Client: The site mixes arginines and aspartates on loops with a leucine on a helix. How does a binder satisfy opposite charges and a greasy patch at once?

Consultant: It has to place polar partners and hydrocarbon side by side without stranding a charge. The target is a septal ring lytic transglycosylase RlpA family protein from Azospirillaceae, possibly a single domain of it, and the binder is a nanobody. All structures and effects on binding here are computed, with no experiment behind them.

Client: These are the sequences, each numbered sequentially rather than by an antibody scheme.

Target: MRTILAVFAVLFATFQPSVAQESQSGTVQQQGEASYFRGGQDGNTKTATGEGVDPNGNTAASRDLPLGTEATVTNKETGQSTDVRINDRGPSRDDRVIDLSKKAAEDIGMEKTGTAPVTVEADPAKQKDPRTREALEQLGEKR

Starting nanobody: EVQLVESGGGVVQPGGSLRLSCVASRIFSNLLLMAWYRQTPGNQRDWLATILRGGSTNYADSVKGRFTVSRDNAKNTVYLQMNSLRPEDTALYYCRDNLNQYWGQGTLVTVSS

Modelled complex:
């Protein structure tokens, strides 16, 4: 009488696929033409934030971004970028997306052309004001 | 795709009021970043007001205090309330999704006595 015992070793390998596709709280992005404010050209002495107009500041006007937004503007022709704070409203013309200070325009190499195709990016995580951050987060949740 | 349809335009006397509506009538209308523009003949379209989905608003100086943009997200609708209307407010009024750059067809507002 021969009894053969078969031992089955069961290797339990738990490999859980880490499939966490997080919705990225994304940077808000706008594309279009930029223009810039030329110093000393108009009679407007205050911006929408109540500041004096300063062509040497790191500032810009936007129709859409909240006042106080920190944004990065990249000139698509030169590849150069600068950081601006949105402190004013406009531009009024539908063919423009942002109106830069003279300094910001110089930083991205558009002073000779007067206008340039740009990408405007606002990262909610970089905003100091929680109301600005929340507004941008809602925009960055786009599908 | 999104289709934007404006309504509420018409003829009104100076000092009067009108309320414009913009309805997204097709699939996936989040209306994240909506704006109103107007255009007179021979001119480009001028920005008037912007509203974000969360309710934040911006206005052009020319209409601040007279025009109010608002939204009803349940109806996928953005409104422009226009008060104290003047003859220079006579124009075609357009709704635009500024994020995706879609235009509506426009609604005519005429302010005349």
């Amino acid at each position: 009488m021969r009894t053969i015992l078969a031992v089955f070793a069961v290797l339990f390998a738990t490999f859980q696929p880490s499939v966490a596709q997080e919705s990225q709280s994304g940077t808000v992005q706008q594309q279009g033409e930029a223009s810039y404010f030329r110093g000393g050209q108009d009679g407007n002495t205050k911006t929408a934030t109540g500041e004096g107009v300063d062509p040497n500041g790191n500032t810009a006007a936007s129709r859409d971004l909240p006042l106080g937004t920190e944004a990065t503007v990249t000139n698509k022709e030169t590849g150069q970028s600068t950081d601006v704070r949105i402190n004013d409203r406009g531009p009024s013309r539908d063919d423009r997306v942002i109106d830069l200070s003279k300094k910001a325009a110089e930083d991205i190499g558009m002073e000779k052309t007067g206008t340039a195709p740009v990408t405007v990016e606002a990262d909610p995580a970089k905003q100091k004001d929680p109301r600005t951050r929340e507004a941008l987060e809602q925009l960055g949740e786009k599908r | 795709e999104v289709q934007l349809v404006e309504s509420g335009g018409g003829v009104v006397q100076p000092g009067g009021s009108l309320r414009l509506s913009c309805v997204a009538s097709r699939i996936f209308s989040n209306l994240l970043l909506m704006a109103w523009y107007r255009q007179t003949p021979g001119n480009q379209r001028d920005w008037l007001a912007t509203i974000l989905r969360g309710g934040s608003t911006n206005y052009a100086d020319s209409v601040k205090g007279r025009f109010t943009v608002s939204r009803d997200n349940a109806k996928n609708t953005v409104y422009l309330q226009m008060n104290s209307l003047r003859p220079e407010d006579t124009a075609l009024y357009y709704c635009r999704d500024n994020l995706n750059q879609y235009w509506g067809q426009g609604t005519l507002v005429t302010v005349s006595s």

How do they meet?

Consultant: The binder's framework residues Y37, R45, W47 and W103 lie against the target's loops, at R63 and from R89 to D94. Its CDR loops reach the target's D64 and the helix bearing Q138 and L139. Each variant is compared with the working design, the best so far, which begins as this nanobody.

Client: What does N98E in CDR3 do?

Consultant: It is predicted to impair binding. The binder's N98 rests against the target's D64 and hydrogen-bonds to it, whereas the variant has no reliable pose. Glutamate probably sets one negative charge against another, so N98 stays.

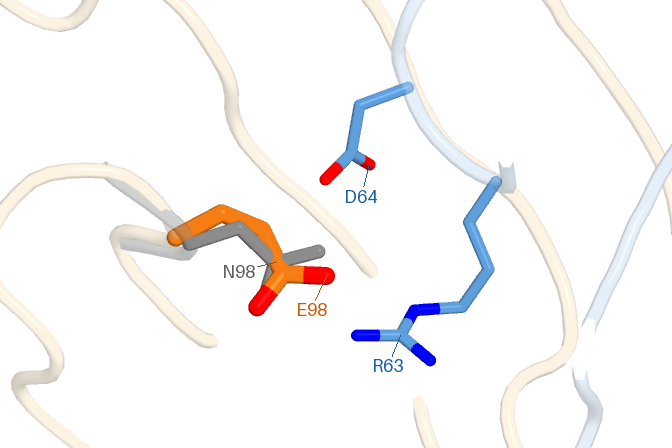
N98E overlaid on the earlier pose near target R63 and D64, with the old side chain gray, the new one orange and target residues blue. Here and below, any dashes link polar atoms that lie close in one sampled model; the description keeps to bonds found in a majority of the models.

Client: And T50H+Q101T, in CDR2 and CDR3?

Consultant: The pair underperforms in silico and is dropped. The binder's T50 hydrogen-bonds to the target's D64 and R63 backbone, while its Q101 bonds to the target's Q31 backbone. The variant cannot be placed with confidence. Histidine may be too bulky, or threonine too short, but the two effects cannot be separated.

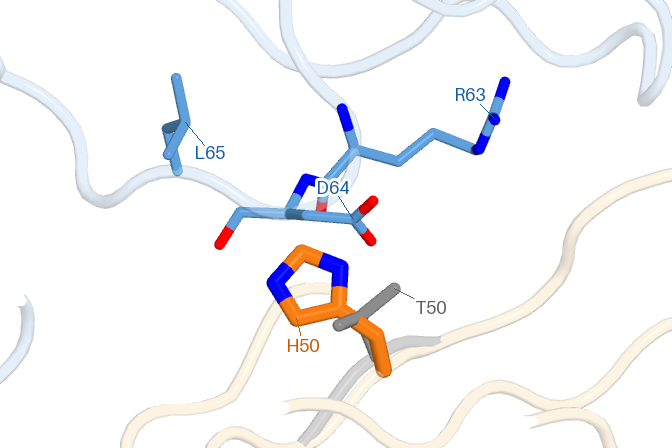
T50H superimposed on the earlier pose, with target R63, D64 and L65.

Client: What about N98Y?

Consultant: The predicted effect is negative, and the starting design stands. Tyrosine replaces the small amide bonded to the target's D64, and the pose becomes uncertain. Its hydroxyl can donate a hydrogen bond, but the ring plausibly carries it too far out.

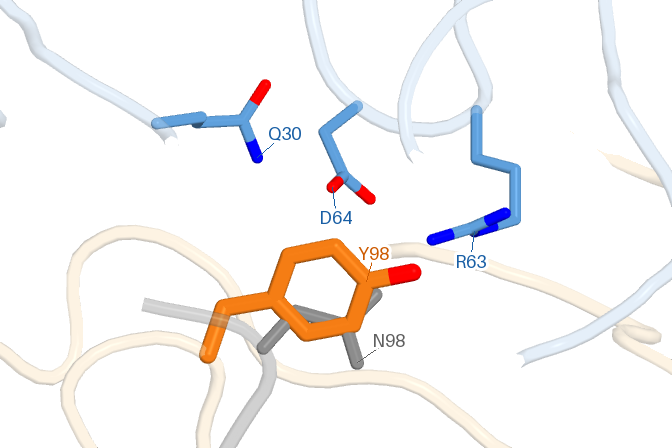
N98Y laid onto the earlier pose beside target Q30, R63 and D64.

Client: How does L33I in CDR1 fare?

Consultant: It is predicted to improve binding greatly, and it becomes the working design. Leucine and isoleucine both sit against the target's D64 and L139, so the contacts do not explain the gain. Isoleucine branches nearer the backbone and might fit more snugly or steady the loop.

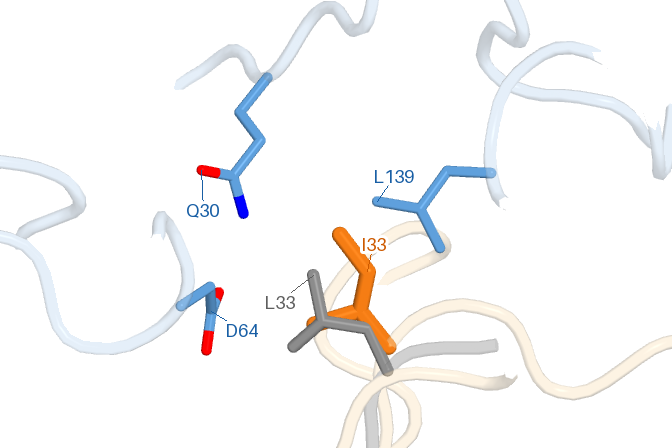
L33I with target Q30, D64 and L139.

Client: On that background, what does N98Q give?

Consultant: It is predicted to be harmful, so asparagine remains. Glutamine still touches the target's D64 and keeps the hydrogen bond. Its extra methylene may cost flexibility or strain the geometry, which suggests that length matters here as well as the amide.

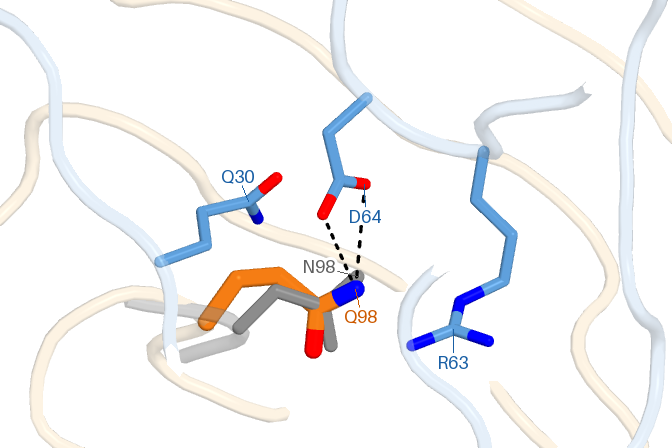
N98Q near target Q30, R63 and D64.

Client: What happens with L32N+R53S, in CDR1 and CDR2?

Consultant: Together they are predicted to be very damaging and are not kept. The binder's L32 lies against the target's L139, and its R53 against the target's K142 despite their like charges. The variant has no dependable pose. Two shorter polar side chains may give up too much packing, though neither can be singled out.

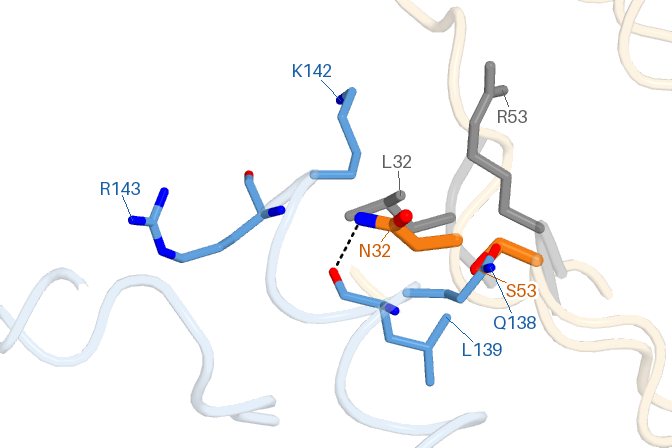
L32N+R53S with target Q138, L139, K142 and R143.

Client: And N98G?

Consultant: It underperforms badly in silico, leaving the working design unchanged. Glycine has no side chain to bond with or rest on the target's D64, and no convincing arrangement emerges. It may also loosen CDR3.

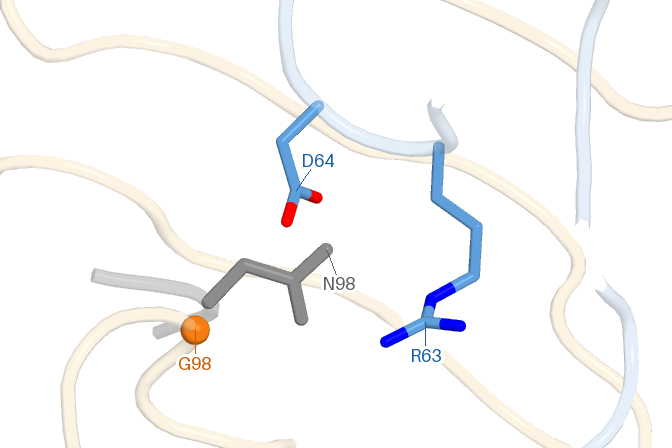
N98G beside target R63 and D64.

Client: What does T50I do?

Consultant: The predicted effect is strongly negative, and threonine stays. Isoleucine keeps the branching but adds bulk and lacks the hydroxyl that serves the target's D64 and R63 backbone. With the pose unresolved, I can only infer that this spot wants a small hydrogen-bond donor.

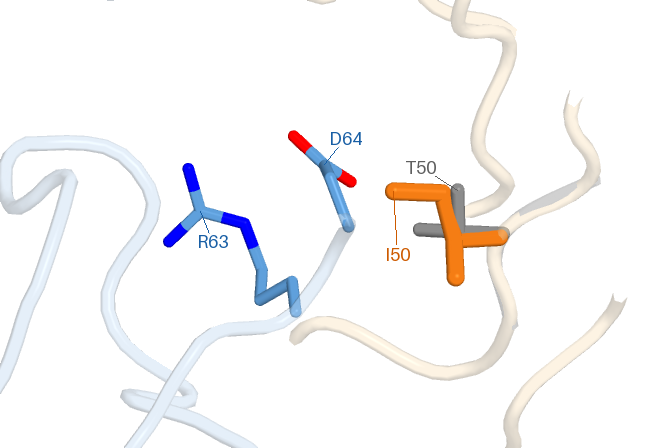
T50I overlaid on the earlier pose, with target R63 and D64.

Client: How about N58Y in CDR2?

Consultant: This variant is predicted to impair binding and is set aside. The binder's N58 touches the target's R63 and hydrogen-bonds to the backbone of R63 and L65. Tyrosine instead leans on D64, L65 and R89 without those bonds, and the binder's D46 loses its bond to the target's S92. The new packing apparently falls short of repaying those losses in this background.

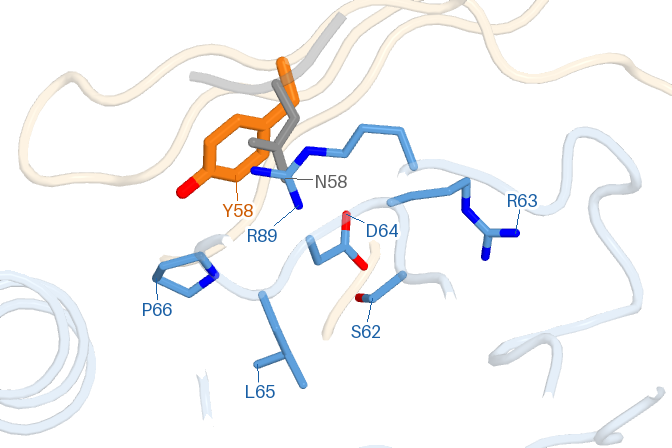
N58Y among target S62, R63, D64, L65, P66 and R89.

Client: What is the result for L32K?

Consultant: It is predicted to be helpful and joins L33I in the working design. Lysine keeps leucine's contact with the target's L139 and adds a hydrogen bond to that residue's backbone. Its hydrocarbon stem can pack while its amine reaches a carbonyl, which likely explains the gain, even though the binder's Q44 slips off the target's R93.

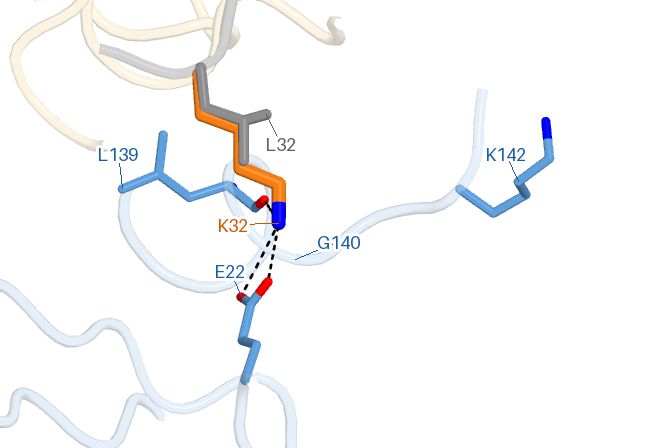
L32K with target E22, L139, G140 and K142.

Client: And Y59F in CDR2?

Consultant: It is predicted to be harmless, with no real gain, so tyrosine stays. Either ring only grazes the target's R89, suggesting that the hydroxyl contributes little. The binder's K32 picks up a bond to the target's E141 backbone, without evident benefit.

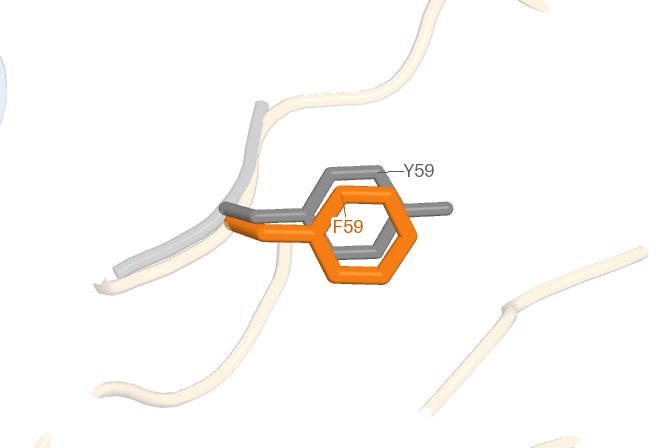
Y59F, with no target residue near enough to be drawn.

Client: What about R53H+N58D, both in CDR2?

Consultant: The combination is predicted to be severely damaging and is discarded. In the working design, the binder's R53 now bonds to the target's Q138 backbone. Its N58 bonds to the target's R63 and D64 backbone, and both touches and bonds to R89. The variant yields no trustworthy pose. Aspartate cannot donate to backbone carbonyls and would sit near the acidic D64, while histidine lacks arginine's reach, so either or both could be responsible.

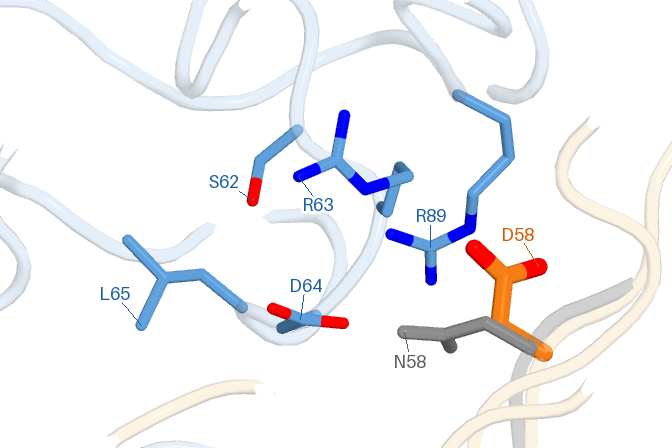
N58D placed on the earlier pose, with target S62, R63, D64, L65 and R89.

Client: How does N58Y behave with K32 present?

Consultant: Here it is predicted to be tolerated, about level with the working design, and is not adopted. Tyrosine again trades asparagine's hydrogen bonds for packing on the target's D64, L65 and R89. This time no loss appears at the binder's D46, and its K32 gains a bond to the target's E141 backbone. That may balance the trade, so the cost of tyrosine seems to depend on context.

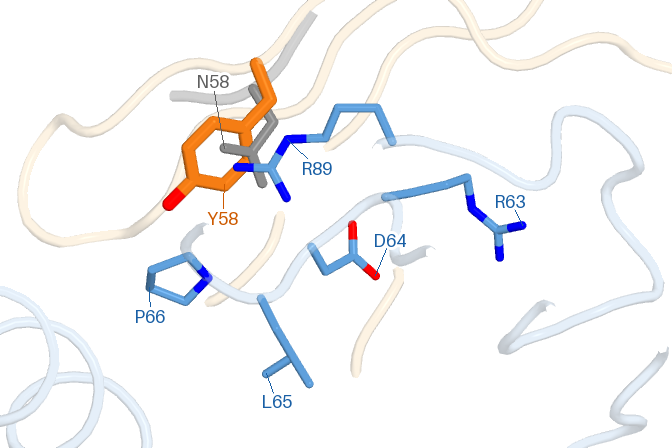
N58Y beside target R63, D64, L65, P66 and R89.

Client: What does S56A in CDR2 do?

Consultant: The predicted effect is neutral, and the working design keeps serine. That serine only brushes the target's A135, and alanine makes no lasting contact, so there seems to be little to lose with the hydroxyl.

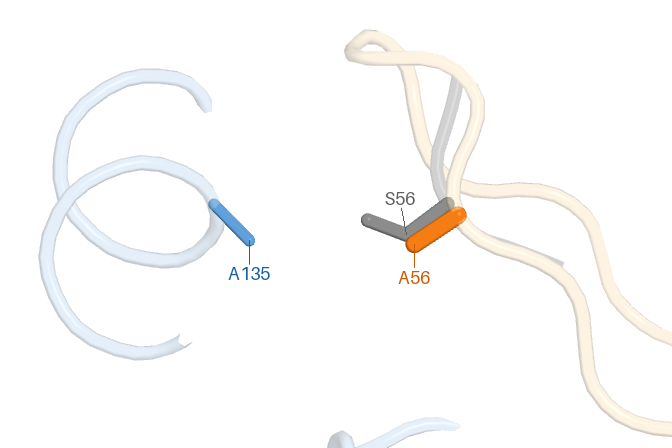
S56A with target A135.

Client: And F28D+S56I, in CDR1 and CDR2?

Consultant: This pair outperforms the working design in silico and is carried forward. Neither phenylalanine nor aspartate at binder position 28 has a steady target contact, while I56 lightly touches the target's P66 as well as A135. Elsewhere, the binder's K32 bonds to the E141 backbone, its G54 bonds through its own backbone to Q138, and its Q44 returns to R93, although its N58 stops packing on R89. Isoleucine may suit that nonpolar edge, and aspartate may influence CDR1, but neither can be credited alone.

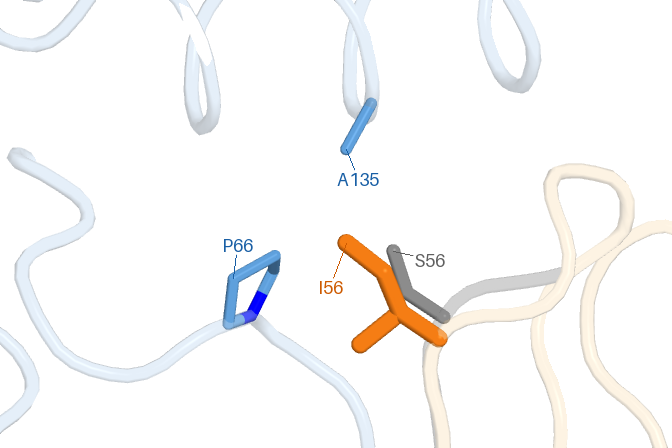
S56I near target P66 and A135.

Client: Which design comes out best overall?

Consultant: The one carrying F28D+L32K+L33I+S56I. It is predicted to bind far better than the starting nanobody, and its interface is modelled with confidence.

Final nanobody: EVQLVESGGGVVQPGGSLRLSCVASRIDSNLKIMAWYRQTPGNQRDWLATILRGGITNYADSVKGRFTVSRDNAKNTVYLQMNSLRPEDTALYYCRDNLNQYWGQGTLVTVSS

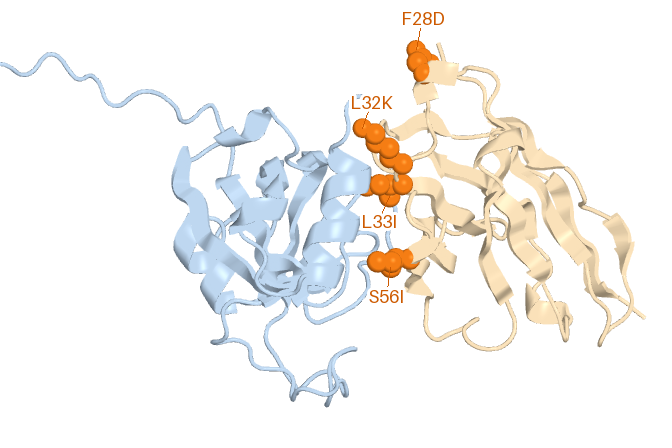
The final complex, with the target pale blue, the binder pale orange and side chains that differ from the start as orange spheres.

Client: So what does this target want from a binder?

Consultant: Around the target's R63 and D64, the predictions favor compact, neutral hydrogen-bond donors: the binder's T50, N98 and, less strictly, N58. Beside the target's L139 they favor isoleucine at 33 and lysine at 32, which combines packing with bonds to the backbone. In the final model, the binder's L52 also covers P66 and L139, and its R53 forms a salt bridge with E141.

The binder's framework holds the loops through Y37 on R63, W47 along R63, R89 and S92, and R45 paired with D94, although no variant probes these. Binder positions 56 and 59 look permissive. The predictions argue against an acid, a ring, a longer amide or glycine at 98, against swapping the hydroxyl at 50 for hydrocarbon, and against both double mutations that replace R53.